Engineer: What is the target, and what are we starting from? I have these two sequences.
Target, a DUF4168 domain-containing protein from Bacteroidota, possibly only one domain of it: MKKNISLLLLALICMTALQAQESMAEQQARLDSSQRVLMKDSLQMTDAQVDTVFAIRNRHWEAIAAVRANSTITVAQQQEQFEMLKQETYAAMRTALGTTLFDRYTQLISSRAQRRNNANAAAPLTGANN
Starting binder, a 75-residue minibinder: SKERLQALKDELQQLQRDINSYMEKNDVGEDDLLVQGASEFSSDVENDPVPRFAIELIDAYFDVADQIKDLEASL

In silico complex, binder last:
């Protein structure tokens, strides 16, 4: 049920993305601005480091999308390519940020899956007290 | 520090509004957005693809929430 709903949701989002292309761009810009402030204030990144991180993230997402679109490979091959892309992206991030800042950034990323798993009535997305 | 805490709280409220708007516009619930393995650098190919914007929005929400908790603990 949820997996089928998620695929249908993706199709619906693609259809509405054509209709709301400018609205999505505005929301993305606000989200990007918010994340830039977080990286500078909470992780102590310079403007140049933030710019480089966003560029690396954008390339990563594009590469992931290309692997997902490749219908000529097996699921096992797809998983291997995702892992390789993850390692390449982390190497690029480590080079751009240096070891100390890279460790803090990756700690942030690795905690996201845990928070998604723990998100429930105790910390709902609609709650103000997190 | 107190000004930073308030700014983070304001941002969390804005992110919550953005999430609510996304769920209403796309007729989806939290369950659809909280799919395990939908994080930015996930290598779990078994999850249905969640759109990049939705993943980033949810990740940003939790990032700011974490910063609030860390800052409150340090004050």
């Amino acid at each position: 049920m949820k997996k089928n709903i998620s695929l249908l949701l993706l199709a619906l989002i693609c259809m509405t993305a054509l209709q709301a292309q400018e609205s999505m761009a505005e929301q993305q810009a606000r989200l990007d601005s918010s994340q830039r402030v977080l990286m500078k204030d909470s992780l102590q990144m310079t403007d140049a480091q933030v710019d480089t991180v966003f560029a690396i993230r954008n390339r990563h997402w594009e590469a992931i999308a290309a692997v997902r679109a490749n219908s000529t490979i097996t699921v096992a091959q797809q998983q291997e390519q995702f892992e390789m892309l993850k390692q390449e992206t982390y190497a690029a991030m480590r080079t751009a940020l240096g070891t100390t800042l890279f460790d803090r950034y990756t700690q942030l990323i690795s905690s996201r899956a845990q928070r998604r798993n723990n998100a429930n009535a105790a910390a709902p997305l609609t709650g103000a007290n997190n | 520090s107190k000004e930073r805490l308030q700014a983070l709280k304001d941002e969390l409220q804005q992110l919550q509004r953005d999430i609510n708007s996304y769920m209403e516009k796309n007729d989806v619930g939290e369950d659809d957005l909280l799919v395990q393995g939908a994080s930015e650098f996930s290598s779990d190919v078994e999850n249905d693809p969640v759109p990049r914007f939705a993943i980033e929005l949810i990740d940003a929400y939790f990032d700011v929430a974490d910063q609030i908790k860390d800052l409150e603990a340090s004050l």

Analyst: DUF marks a domain of unknown function, so the chemistry of the surface has to guide us. The site is mostly helical, with a loop stretch from A122 to G127. It is rich in arginine (R30, R57, R68, R112, R115, R116), with greasy and aromatic patches around L31, L38, W61, Y90, I109 and L125. The starting binder sets acids against those arginines: D18 faces R30, E40 faces R57 and R112, and D63 faces R112 and R115. Its F53 rests near M24 and L31, and its F41 near H60 and Y90.

Engineer: How far can the verdicts be trusted?

Analyst: Structures and outcomes are both computed: a variant counts as a better or worse binder by how its predicted interface scores, not by a measurement.

Engineer: Round one pairs E40N with N47D. In the reference, E40 lies against the target's R57 and W61 and forms salt bridges with R57 and R112, while N47 only grazes R68. Does the pair weaken the interaction between the binder and the target?

Analyst: Yes, the predicted interaction weakens, and the reference stays. Neither new side chain holds a steady target contact, and the pose shifts. Asparagine carries no charge, so losing the salt bridges at 40 probably hurts, though N47D may contribute.

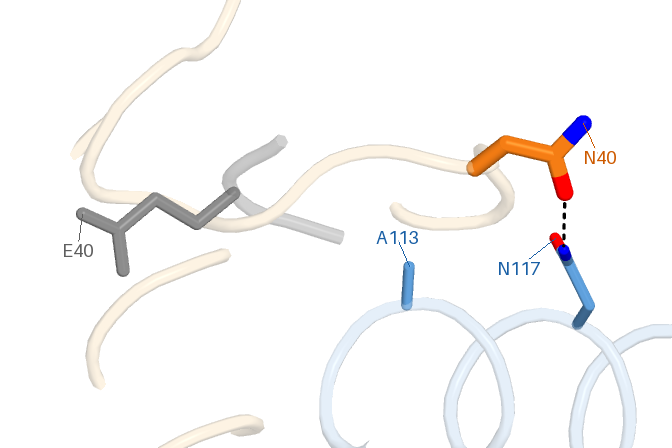
Close-up of E40N, with the old side chain gray, the new one orange and the target's A113 and N117 blue; the old binder is laid onto the new pose. Dashes in these pictures mark polar contacts in a single prediction; the text goes by what most predictions agree on, which may be fewer bonds.

Engineer: Next, E46L with D63N. E46 has no steady target contact. D63 sits in the second helix, against L38 and L108, with salt bridges to R112 and R115. Which direction does the affinity for the target move?

Analyst: Downward, and by a large margin, in the prediction. The reference is unchanged. The model settles on no reliable pose, so there are no new contacts to read. A neutral asparagine cannot pair with two arginines as aspartate does, which may be part of the cause, but E46L is in the mix too.

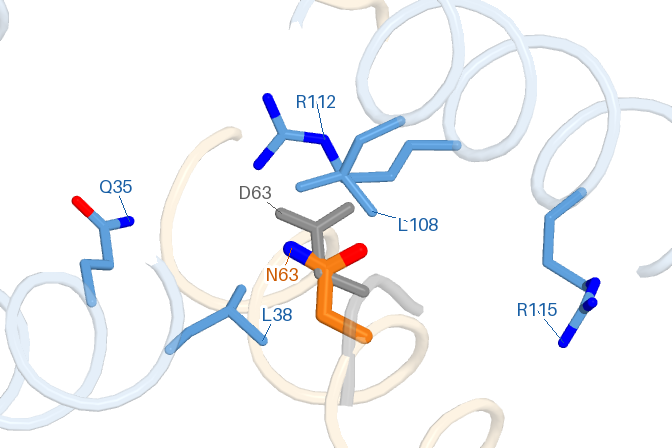
Close-up of D63N with the target's Q35, L38, L108, R112 and R115.

Engineer: Now E56Y alone. E56 hydrogen-bonds to Q28 and forms a salt bridge with R57, but sits near the like-charged D32. What's the binding verdict?

Analyst: Unfavorable: weaker binding is predicted, so the substitution is dropped. Y56 actually gains neighbors, resting against Q28, L31, Q35 and R57 and hydrogen-bonding to D32 and R57. Elsewhere, R52 loses its contacts with N58. The bulkier ring may disturb its surroundings; more contacts at one position don't guarantee a better interface.

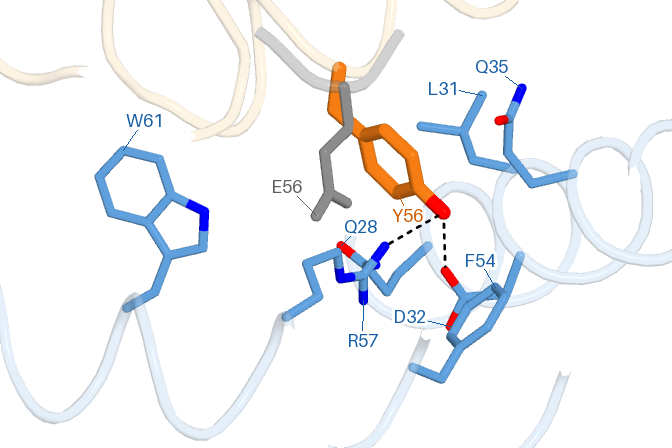
Close-up of E56Y with the target's Q28, L31, D32, Q35, F54, R57 and W61.

Engineer: Then I58V with D63Y. I58 lies against R116 and L125; D63 has the arginine pairs we discussed. Does this weaken binding?

Analyst: Yes, it does, according to the model, and the reference holds. V58 keeps R116 but loses L125, and Y63 keeps only L38. The pose shifts as well. Tyrosine has no negative charge to offer R112 and R115, a likely cost, while the smaller valine may add its own. The pair can't be separated.

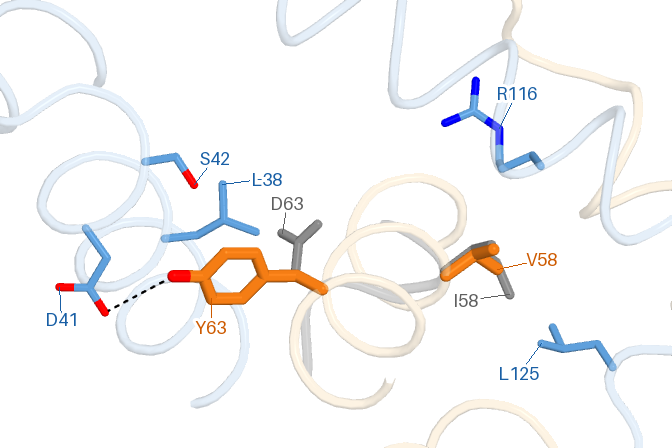
Close-up of D63Y and I58V with the target's L38, D41, S42, R116 and L125; the old binder is laid onto the new pose.

Engineer: E11Q with L34N comes next. E11, in the first helix, hydrogen-bonds to S34, and L34, in the loop, rests against A119 and L125. Does the pair weaken the interaction?

Analyst: Yes, the computed interaction weakens greatly, and neither substitution is kept. No dependable pose emerges, so the contacts can't say which change matters or why.

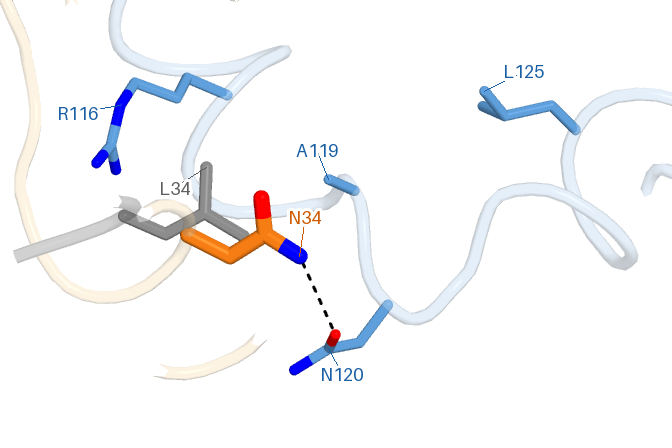
Close-up of L34N with the target's R116, A119, N120 and L125.

Engineer: P51W is a single change just ahead of the second helix, where P51 has no steady target contact. Which way does affinity move?

Analyst: Downward, in the prediction; P51 stays. W51 finds no steady target contact either, yet the pose shifts. E40 loses its salt bridge with R112, and R52 loses its hydrogen bond to N58. Tryptophan is much larger than proline, so it may push the binder out of place without earning anything from the target.

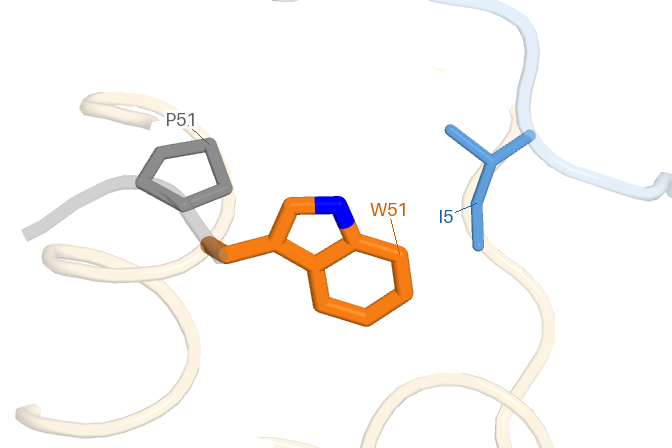
Close-up of P51W with the target's I5; the old binder is laid onto the new pose.

Engineer: And L33E? L33 reaches R116 through a hydrogen bond from its own backbone, not its side chain. What's the verdict?

Analyst: Unfavorable: weaker predicted binding, with the reference unchanged. E33 has no steady target contact, and nearby E30 and L34 both lose L125. An acid near R116 might sound attractive, but no salt bridge appears. Swapping a greasy side chain for a charged one may unsettle the loop.

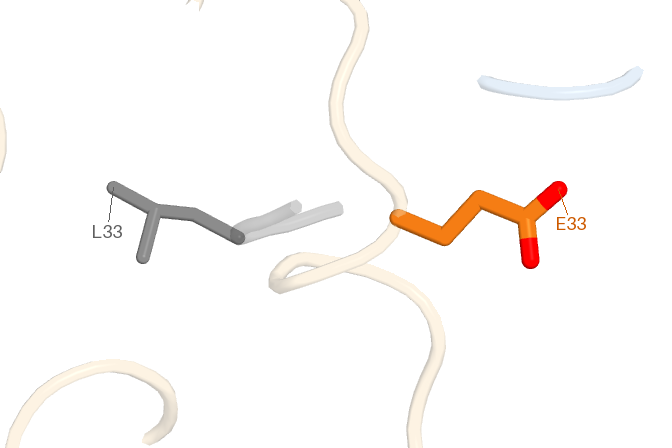
Close-up of L33E, with the old binder laid onto the new pose and no target residue near enough to draw.

Engineer: N47P, also in the loop. N47 only brushes R68. Does it weaken binding?

Analyst: No, it strengthens it, in the model's estimate, and P47 becomes part of the reference. P47 makes no steady target contact itself. Nearby, S43 picks up E83 and P49 picks up R68, while Q36 loses N117. Proline is stiffer than asparagine and may steady the loop, but the contacts don't prove that.

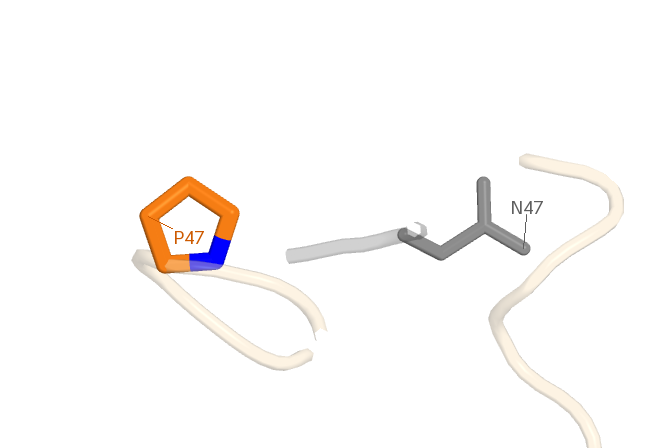
Close-up of N47P, with the old binder laid onto the new pose and no target residue near enough to draw.

Engineer: From that reference, L34K with A60Q. L34 now rests against R116 and A119, and A60 lightly touches L31 and Q35. Does the pair weaken the interaction?

Analyst: No, the predicted interaction tightens, and both substitutions carry forward. K34 just skims A122 and A123. Q60 does more: it lies against L31, S34 and Q35 and hydrogen-bonds to S34, both side chain and backbone. Glutamine's longer, polar side chain plausibly suits that spot, though the two changes aren't tested apart.

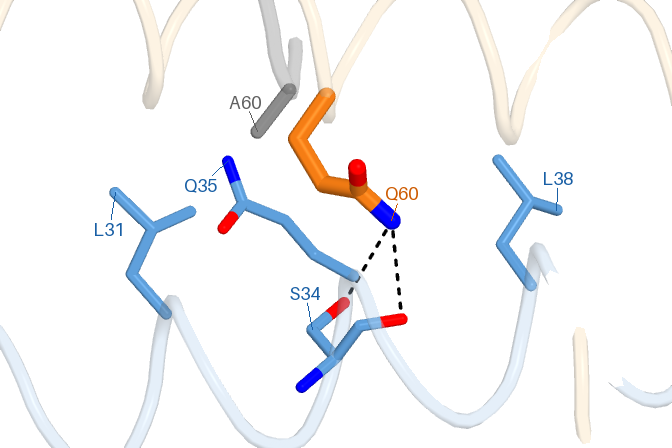
Close-up of A60Q with the target's L31, S34, Q35 and L38.

Engineer: D44L with V45L puts two leucines side by side. D44 lightly touches R68 and F82; V45 does the same with V75, Q78 and Q79. Where does affinity go?

Analyst: Downward, by a large predicted margin, so D44 and V45 remain. L44 grazes W61, L45 moves against K86, and the pose shifts. E40 loses its salt bridge with R112, and F41 loses T89. D44L also removes a negative charge near R68, which may hurt, but the pair hides each change's share.

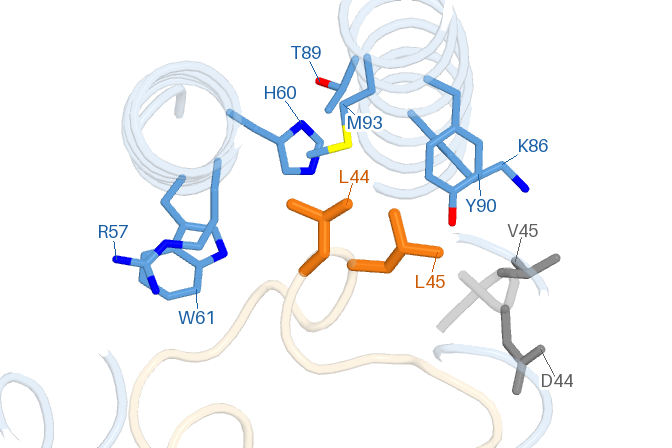
Close-up of V45L and D44L with the target's R57, H60, W61, K86, T89, Y90 and M93; the old binder is laid onto the new pose.

Engineer: D18S is on its own. D18 forms a salt bridge with R30. What's the binding verdict?

Analyst: Unfavorable: much weaker binding is predicted, and D18 is retained. S18 only skims Q27. The pose shifts, and contacts along the first helix go too: R4 with S42, E11 with S34, Q14 with R30. Serine is small and uncharged, so it can't replace the salt bridge, the likeliest reason here.

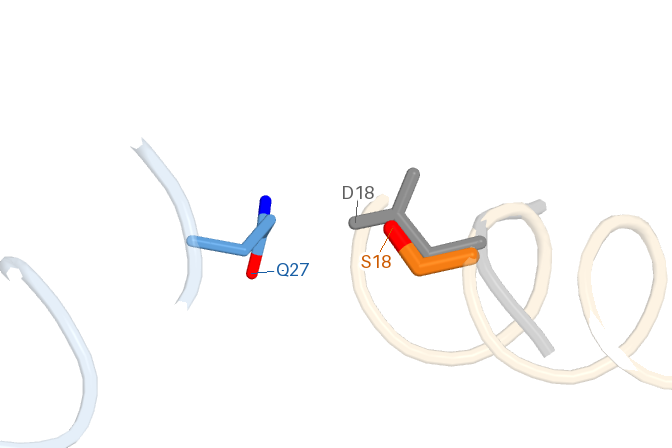
Close-up of D18S with the target's Q27; the old binder is laid onto the new pose.

Engineer: E56Q with F62Y. In the current reference, E56 hydrogen-bonds to Q35 and forms a salt bridge with R57, and F62 lies against R115 and L125. Does this weaken binding?

Analyst: No, the model has it strengthening, and the pair joins the reference. Q56 keeps only light contacts with Q28, L31, Q35 and R57. Y62 stays against R115 and L125 and adds a hydrogen bond to the backbone of A123. Tyrosine keeps the aromatic ring and adds a polar group, a plausible gain, but Q56 can't be ruled out as a contributor.

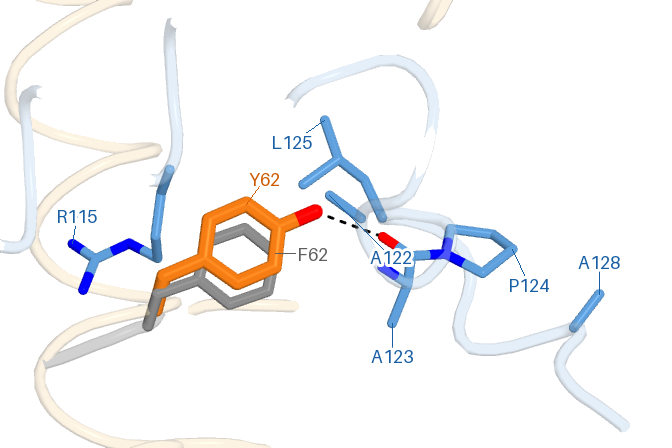
Close-up of F62Y with the target's R115, A122, A123, P124, L125 and A128.

Engineer: Now A38K with Q60Y. A38 hydrogen-bonds to R116 through its backbone, and Q60 has its contacts with L31, S34 and Q35. Does the pair weaken the interaction?

Analyst: Yes, the predicted interaction weakens severely, and the reference stands. K38 holds no steady contact. Y60 still rests against L31 and S34 but makes no hydrogen bond to S34. The pose shifts, and R4, E11 and Q14 lose their partners. Lysine near R116 puts like charges together, and tyrosine is bulkier than glutamine; either could be at fault.

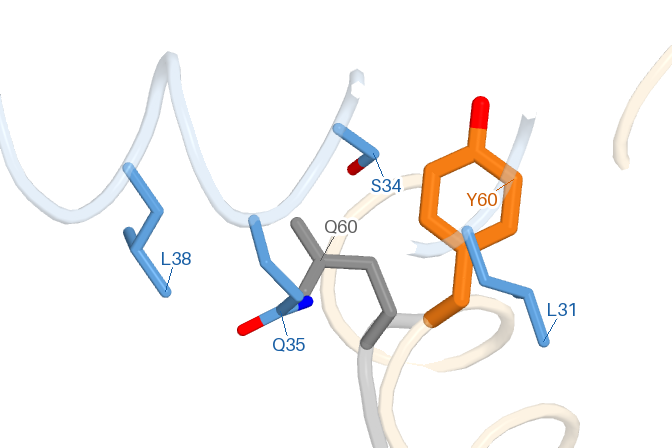
Close-up of Q60Y with the target's L31, S34, Q35 and L38.

Engineer: E40F with Y61I. E40 now sits against I109 and keeps its salt bridge with R112; Y61 lies against L125. Which direction does affinity move?

Analyst: Sharply downward, in the prediction, and neither change is adopted. F40 offers only a backbone hydrogen bond to R116, while I61 still covers L125. The pose shifts, and F41 loses R57. Phenylalanine can't form a salt bridge with R112, a probable cost, though Y61I may matter as well.

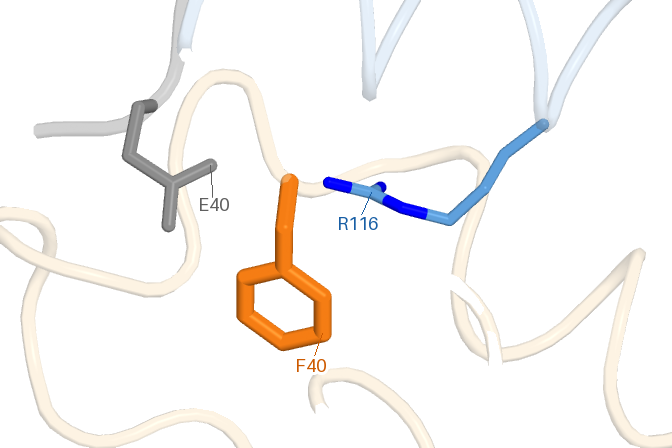
Close-up of E40F with the target's R116; the old binder is laid onto the new pose.

Engineer: L15K, alone in the first helix. L15 just touches S34. What's the verdict?

Analyst: Unfavorable: far weaker binding in the model, so L15 stays. K15 touches S34 just as lightly, so its own contact explains nothing. Yet the pose shifts, and R4, E11 and Q14 lose S42, S34 and R30. A charge where a greasy side chain was may disturb the binder itself.

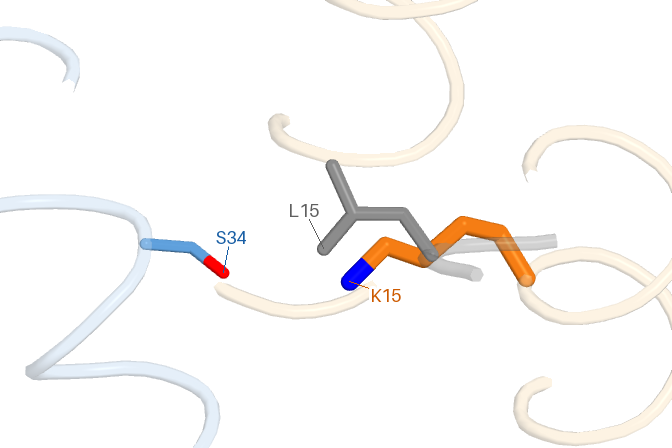
Close-up of L15K with the target's S34.

Engineer: S39E with Q60S. S39 grazes K86 and Y90, and Q60 is still the residue bonded to S34. Does this weaken binding?

Analyst: Yes, it does, and heavily, by the model's reckoning; the reference is kept. E39 gains S110, with a hydrogen bond, but S60 only brushes L31 and Q35. Serine is probably too short to replace glutamine's contacts, though S39E could share the blame.

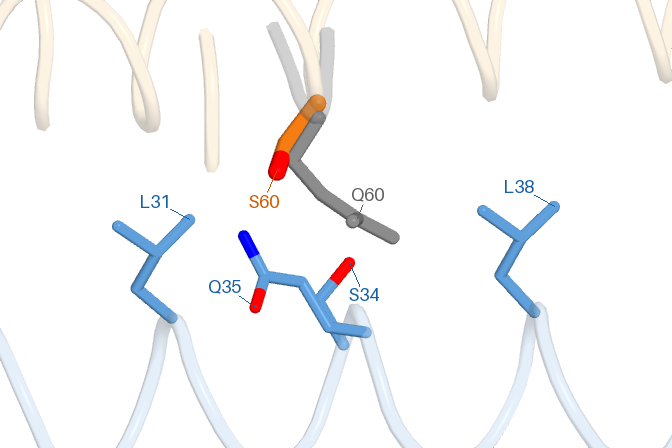
Close-up of Q60S with the target's L31, S34, Q35 and L38.

Engineer: So which design comes out on top?

Analyst: The reference from the E56Q and F62Y round. It carries N47P, L34K, A60Q, E56Q and F62Y, and its predicted binding is far stronger than the starting design's.
Best design: SKERLQALKDELQQLQRDINSYMEKNDVGEDDLKVQGASEFSSDVEPDPVPRFAIQLIDQYYDVADQIKDLEASL

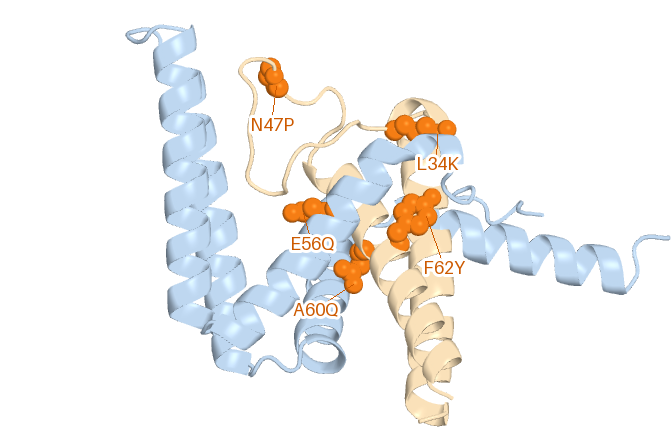
The whole final complex, with the target pale blue, the binder pale orange and the side chains that differ from the start shown as orange spheres.

Engineer: What does this target want from a binder?

Analyst: Above all, the predictions favor acids facing its arginines. D18 against R30 has the clearest support, because D18S was tried alone. E40 and D63, facing R112 and R115, fit the same pattern: each loses ground with both replacements tried, though always alongside a second change. D59 and D66 also pair with arginines, but are untested.

Position 60 appears to want a medium-length polar side chain: glutamine reaches S34, while tyrosine and serine both sit in losing pairs. At 62, an aromatic with a polar group looks best, covering L125 and reaching A123. F41, among H60, W61 and Y90, and F53, near M24 and L31, supply aromatic contact, though neither is varied.

Some positions matter without much touching the target. The predictions favor proline at 47, and leucine at 15 and 33 over a charged residue. Position 34 accepts lysine in a winning pair, so it needn't be greasy.

What to avoid, on this evidence: neutralizing the acids that face arginines, tyrosine at 56, tryptophan at 51, and paired leucines at 44 and 45. Whether any of these designs really binds is still unknown.